Biochemist: The target is a YCII-related domain-containing protein: MTAVLALIHLHAFPDGTSDFKLVGVFSTQRKAAEAQAATVELPGFRESPSSFWIVPVEVDATRSPLDTGPDQPLGDLHLLFQTLDHPERGELVKILGAFLSEDQAQAALSNHPGIPAGAELEVTPVDLDERTWTEGFVTVK

The starting design is a 75-residue minibinder: GWARLVFYAASDRQLERAVALILRLGRENGVDVEITISPAHWRHPGAKYKIIVVFPYNRRLRELLERRVNRLLSQ

Modelled complex:
């Protein structure tokens, strides 16, 4: 099974909550590490450089009847997210899976077994090996 | 304890006005606020900025911020 690497950042607040940021999804550890190194230099991220995590995510490469063939690139992925606005822990985000087809991701969303009360599921397209948050973020005190 | 509020601004102008209001209300109430500003592209495609405000718990300030900042952002 093919797996990709999700680079995430969890910015911690004094109240014990955190803010989840997906920096990108990468095909190799080297690319994820390079993205982390570039991102850590940006505003916001450079004040919390130890808050990055690289999480493996399995890719469901099951072909749709609409696929064009066995050599279709992995450039466009669809991530299935579970999000919950927790009153004590803040925004909680889980990456439940990655899919080569939007139809497969939506089917997984529709067929997903129960989720915590108040949580939502969503499908979001991402470009493999492309970094986001390239301007960083700002904290004012 | 602590309080945490989240707001979304649709424009640079809304962001500037909201940040200024938050800082002013914090000062007027003697509370040190922390404001984190980032692009709002995750779950809120209609917004441009996500604004997270964290401060030592103060019920009056929390209620003022919820009322005043949301009113400003709805304009």
């Amino acid at each position: 099974m093919t797996a990709v690497l999700a680079l995430i950042h969890l910015h911690a607040f004094p109240d014990g909550t955190s803010d989840f940021k997906l920096v990108g999804v990468f095909s190799t550890q080297r690319k994820a590490a390079e993205a982390q190194a570039a991102t850590v230099e940006l505003p916001g991220f450079r004040e919390s450089p130890s808050s990055f995590w690289i999480v493996p995510v399995e890719v469901d490469a099951t072909r749709s009847p609409l696929d064009t063939g066995p050599d279709q690139p992995l450039g466009d992925l669809h991530l299935l997210f579970q999000t919950l606005d927790h009153p004590e822990r803040g925004e909680l985000v889980k990456i439940l899976g990655a899919f080569l087809s939007e139809d497969q991701a939506q089917a997984a969303l529709s067929n997903h077994p129960g989720i915590p009360a108040g949580a939502e599921l969503e499908v979001t397209p991402v470009d493999l090996d492309e970094r986001t948050w390239t301007e960083g973020f700002v904290t004012v005190k | 304890g602590w309080a945490r509020l989240v707001f979304y601004a649709a424009s640079d102008r809304q962001l500037e006005r909201a940040v200024a209001l938050i800082l002013r209300l914090g000062r007027e109430n003697g509370v040190d606020v922390e404001i984190t500003i980032s692009p709002a592209h995750w779950r809120h495609p209609g917004a441009k900025y996500k604004i997270i405000v964290v401060f030592p718990y103060n019920r009056r300030l929390r209620e003022l911020l919820e009322r005043r900042v949301n009113r400003l952002l709805s304009q």

Where do they meet?

Structural biologist: The binder's second strand pairs with the target's backbone at Val138 and Val140. Nearby binder side chains meet the target's aromatic Phe13, Phe81 and Trp133 and acidic Asp19 and Glu91. All structures and binding effects here are computed, not measured.

Biochemist: Binder Glu34 rests against target Thr139 and Lys141. Would you estimate that p.Glu34Gln improves, impairs or maintains binding?

Structural biologist: It likely maintains it. Glutamine keeps both contacts, suggesting the negative charge is dispensable. The starting design remains the parent, the one each variant is built on, until something beats it.

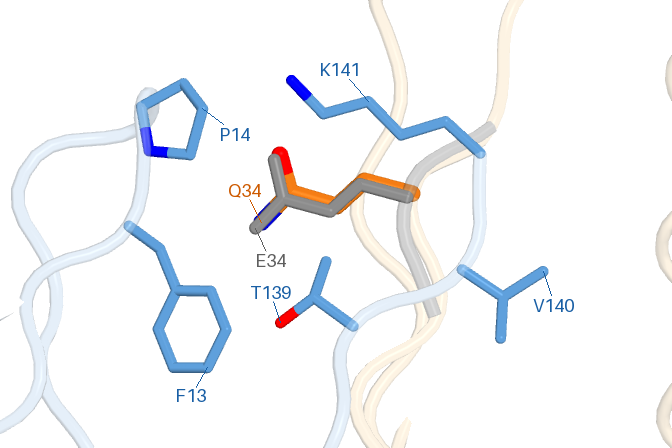
The p.Glu34Gln substitution, old side chain gray and new orange, with target Thr139 and Lys141 in blue. Dashes in these pictures mark polar contacts in a single prediction; only those that persist from model to model count as bonds in the text.

Biochemist: Binder Lys50 forms salt bridges with target Asp19 and Glu91. Would p.Lys50Gly be an upgrade?

Structural biologist: No, a large predicted downgrade, with no reliable placement on the target. Glycine cannot pair with those acids and may also loosen the binder's third strand.

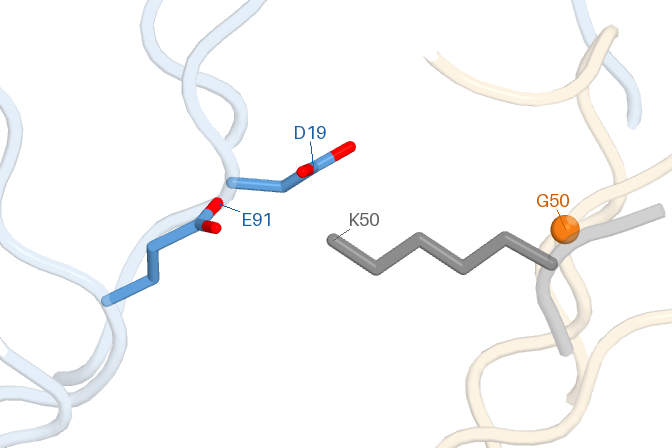
The p.Lys50Gly substitution with target Asp19 and Glu91.

Biochemist: Back at the glutamate beside target Thr139 and Lys141, is p.Glu34Lys predicted to bind more strongly?

Structural biologist: No, it appears to bind far more weakly, and its docking is uncertain. The new positive charge may repel Lys141.

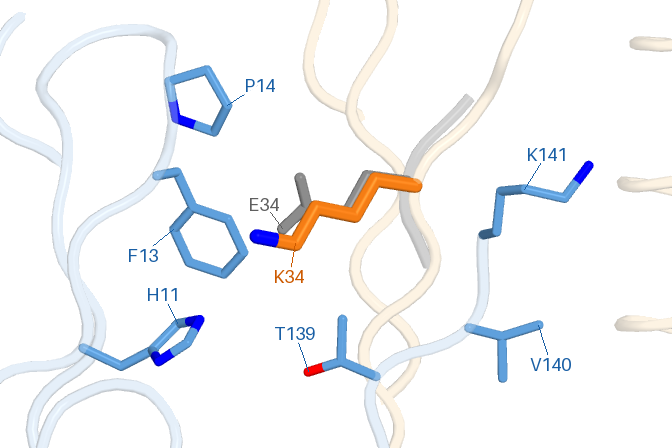
The p.Glu34Lys substitution near target Thr139 and Lys141.

Biochemist: Binder Ile35 pairs backbone to backbone with target Val140. If we introduced p.Ile35Leu, should we expect improvement?

Structural biologist: No, expect a decline, and no dependable model of the complex. Leucine has the same backbone groups, so its different branching may be the difficulty.

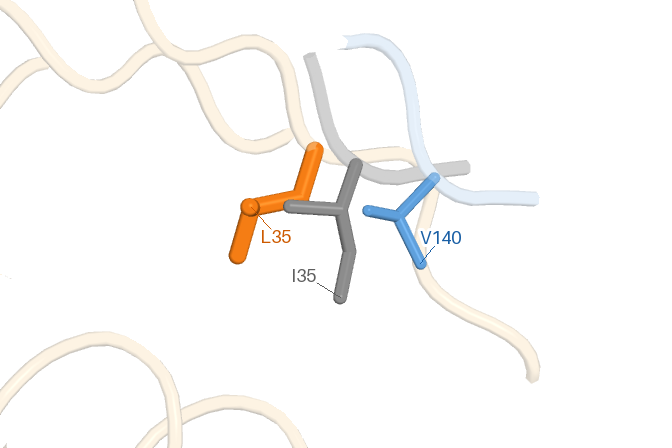
The p.Ile35Leu substitution beside target Val140.

Biochemist: Binder Thr36 touches target Phe137 and hydrogen-bonds to Thr139. Is it true that p.Thr36Ser would leave binding unaffected?

Structural biologist: No, predicted binding drops, and the bound arrangement is unclear. Serine keeps the hydroxyl but lacks the methyl group, which probably supports packing and strand shape.

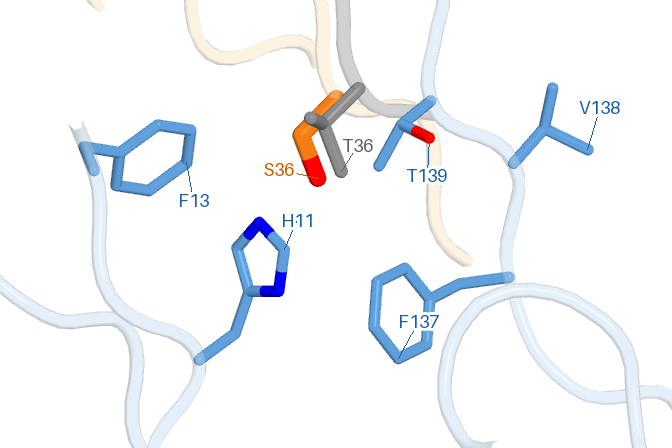
The p.Thr36Ser substitution with target Phe137 and Thr139.

Biochemist: In the binder's loop, Arg43 hydrogen-bonds to target Thr83 and forms salt bridges with Asp85, Glu91 and Glu120. What is your estimate for p.Arg43Pro?

Structural biologist: It likely impairs binding severely, and no convincing complex emerges. Proline removes the charge and the backbone NH while restricting the loop, and any of these could matter.

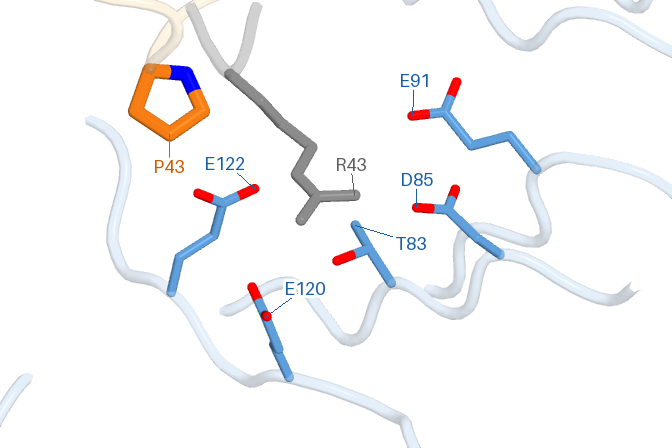
The p.Arg43Pro variant laid onto the parent's pose, with target Thr83, Asp85, Glu91, Glu120 and Glu122.

Biochemist: Arg4, on the binder's first strand, touches and hydrogen-bonds to target Thr17. Suppose someone swapped in p.Arg4Glu. An upgrade?

Structural biologist: No, a steep computed downgrade, with the binder's position unresolved. The shorter glutamate may miss Thr17, and it brings negative charge toward an already acidic surface.

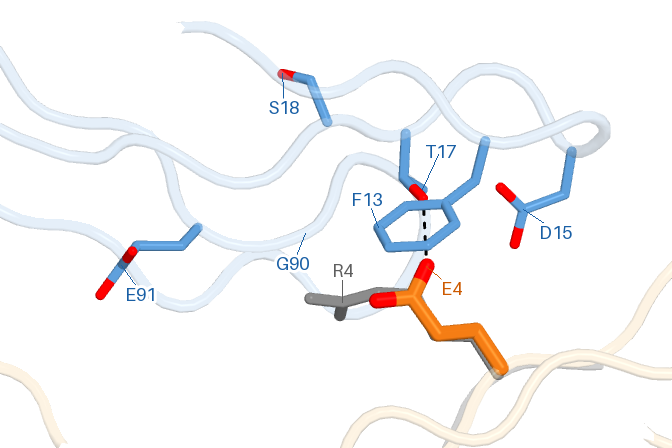
The p.Arg4Glu substitution near target Asp15, Thr17 and Glu91.

Biochemist: Is p.Glu34Ile, again replacing the side chain against target Thr139 and Lys141, predicted to bind more strongly?

Structural biologist: No, it appears comparable, so it isn't kept. Isoleucine touches target Pro14 instead, while binder Val54 loses its contact with that proline. The changes may cancel out.

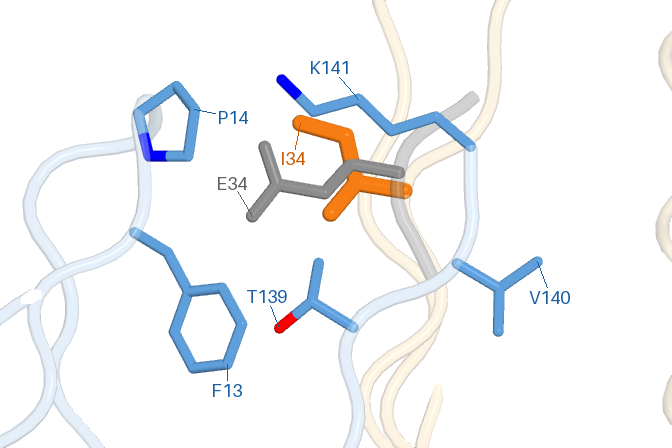
The p.Glu34Ile substitution with target Pro14, Thr139 and Lys141.

Biochemist: Binder Ser38 lies against target Trp133. Should we expect p.Ser38Pro to improve things?

Structural biologist: No, expect weaker binding, without a trustworthy docked structure. Proline probably distorts this part of the pairing strand.

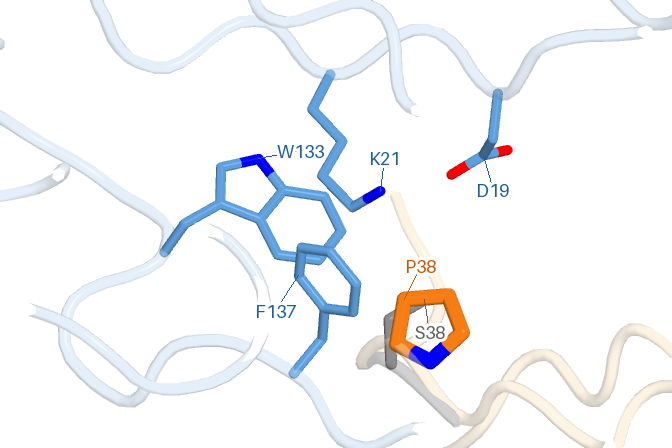
The p.Ser38Pro substitution near target Trp133 and Phe137.

Biochemist: Would p.Glu34Asn, at that same contact with target Thr139 and Lys141, leave binding unaffected?

Structural biologist: No, modelled binding falls, and the new contacts can't be assigned. Since glutamine and isoleucine are tolerated, charge loss is an unlikely cause. Asparagine may pack less well or suit the strand less.

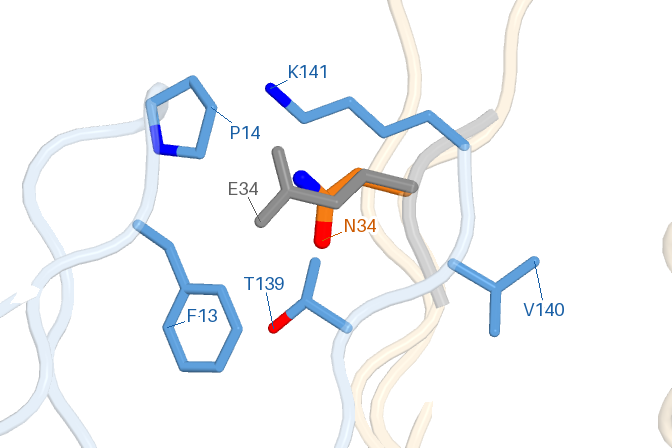
The p.Glu34Asn substitution beside target Thr139 and Lys141.

Biochemist: Returning to the serine on target Trp133, does p.Ser38Asp improve, impair or maintain binding?

Structural biologist: It likely impairs it, leaving the binding geometry in doubt. Like proline, aspartate is a poor strand former, and nearby target Asp19 may repel it.

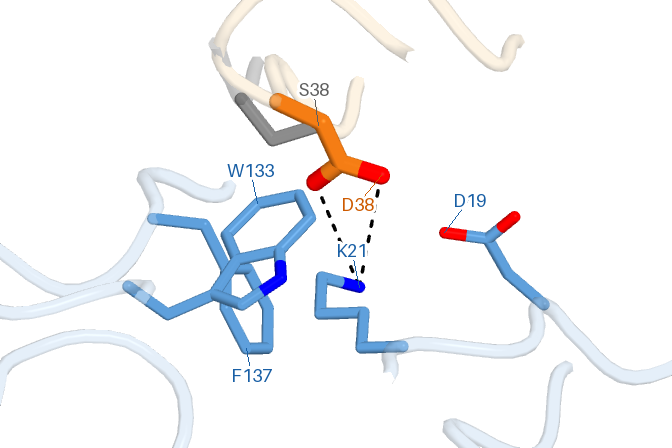
The p.Ser38Asp substitution with target Asp19, Lys21 and Trp133.

Biochemist: Binder Trp2 covers target Pro14 and Asp15. Would swapping in p.Trp2Tyr be an upgrade?

Structural biologist: No, the prediction is more of a wash, and the parent stays. Tyrosine reaches the same residues, so either ring seems adequate for this target loop.

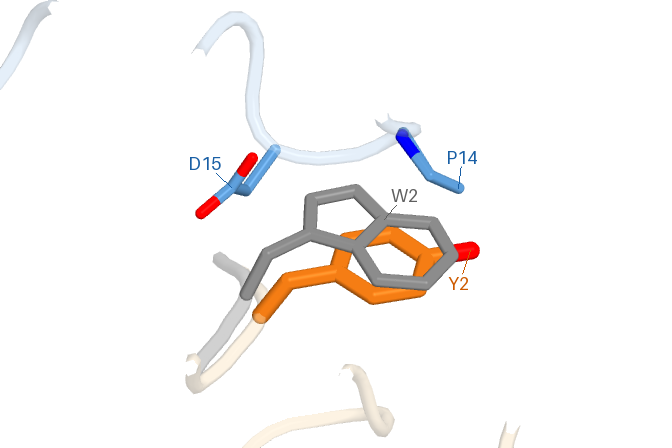
The p.Trp2Tyr substitution beside target Pro14 and Asp15.

Biochemist: Trp42, in the binder's loop, leans on target Phe81. Is p.Trp42Arg predicted to bind more strongly?

Structural biologist: No, it appears weaker, with no well-defined bound position. Despite the nearby acids, arginine probably cannot replace the packing of a broad aromatic ring.

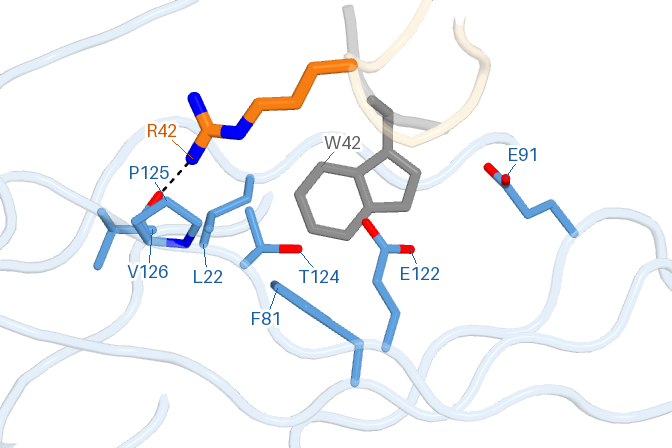
The p.Trp42Arg substitution near target Phe81, Glu91 and Glu122.

Biochemist: Next door, binder His41 contacts target Trp133. If we introduced p.His41Gln, should we expect improvement?

Structural biologist: Yes, improvement is expected. Glutamine still touches Trp133, packs against target Leu22, and hydrogen-bonds to the Leu22 backbone and to Thr132. Its flexible amide may reach partners that the ring cannot. This variant becomes the parent.

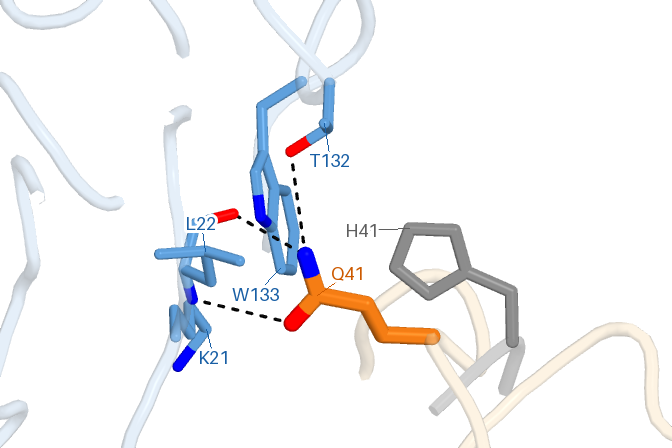
The p.His41Gln substitution with target Leu22, Thr132 and Trp133.

Biochemist: In that parent, binder Ile35 has its backbone bond to target Val140. Is it true that p.Ile35Met would leave binding unaffected?

Structural biologist: No, predicted binding rises. Methionine keeps the bond and also nestles against Val140, perhaps because an unbranched chain fits where isoleucine and leucine do not.

Elsewhere, binder Glu34 gains contact with target Phe13 and Pro14, and binder Val54 with target Asp15. Binder Leu23 leaves Val140, and target Thr139 loses its contact with Glu34 and its hydrogen bond to binder Thr36. The substitution is carried forward.

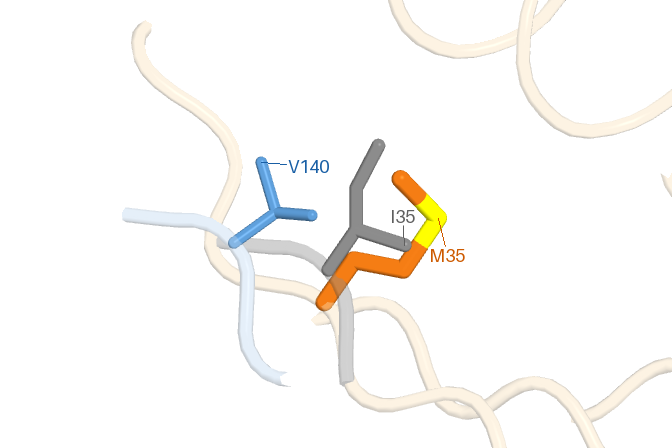
The p.Ile35Met substitution beside target Val140.

Biochemist: Pro39, at the end of the binder's pairing strand, sits against target Trp133. What do you estimate for p.Pro39Trp?

Structural biologist: It likely improves binding greatly, and it is kept. Tryptophan also packs against Trp133, and binder Gln41 gains a hydrogen bond to that residue. Binder Trp42 loses a contact with target Leu22, while binder Arg43 loses its Thr83 packing and Asp85 salt bridge. These contacts alone don't explain so large a gain, though a broader aromatic surface or a freer backbone might.

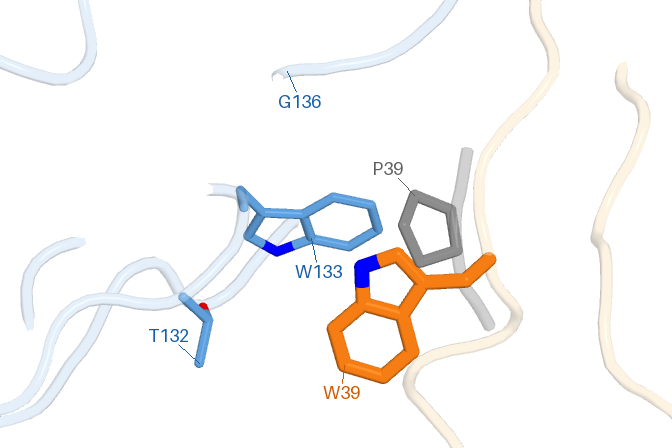
The p.Pro39Trp substitution with target Thr132, Trp133 and Gly136.

Biochemist: Which design comes out best?

Structural biologist: The one carrying p.Ile35Met/p.Pro39Trp/p.His41Gln, predicted to bind far better than the start, with a confidently modelled interface: GWARLVFYAASDRQLERAVALILRLGRENGVDVEMTISWAQWRHPGAKYKIIVVFPYNRRLRELLERRVNRLLSQ

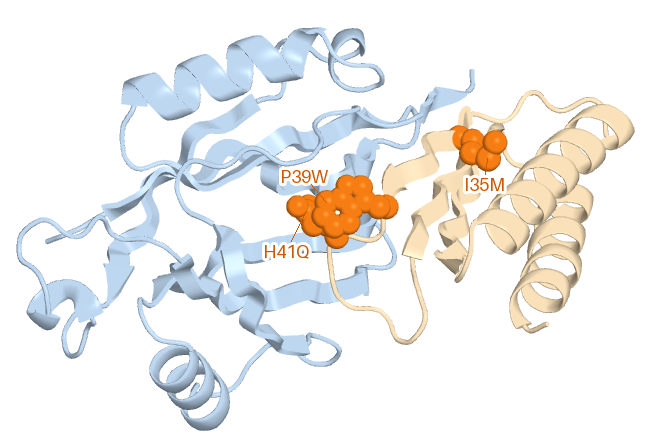
The whole final complex, target pale blue and binder pale orange, with the side chains from p.Ile35Met/p.Pro39Trp/p.His41Gln as orange spheres.

Biochemist: So what does this target want from a binder?

Structural biologist: The predictions favor a strand whose positions 35 and 37 pair with target Val140 and Val138, with flexible, hydrophobic methionine at 35 and threonine at 36. Around target Trp133, they favor a small serine at binder position 38, tryptophan at 39 and a hydrogen-bonding glutamine at 41.

They also favor aromatic rings at binder positions 2 and 42, lysine at 50 to meet target Asp19 and Glu91, and arginine at 4 and 43. Arg43 ends up with only a backbone hydrogen bond to target Glu122, so the value of its charge is uncertain. Binder Ile52 and Val54 cover target Phe13 but are untested.

Position 34 tolerates glutamate, glutamine or isoleucine in the starting design, but lysine and asparagine are disfavored. So are acids at 4 or 38, proline at 38 or 43, leucine at 35, serine at 36, arginine at 42 and glycine at 50.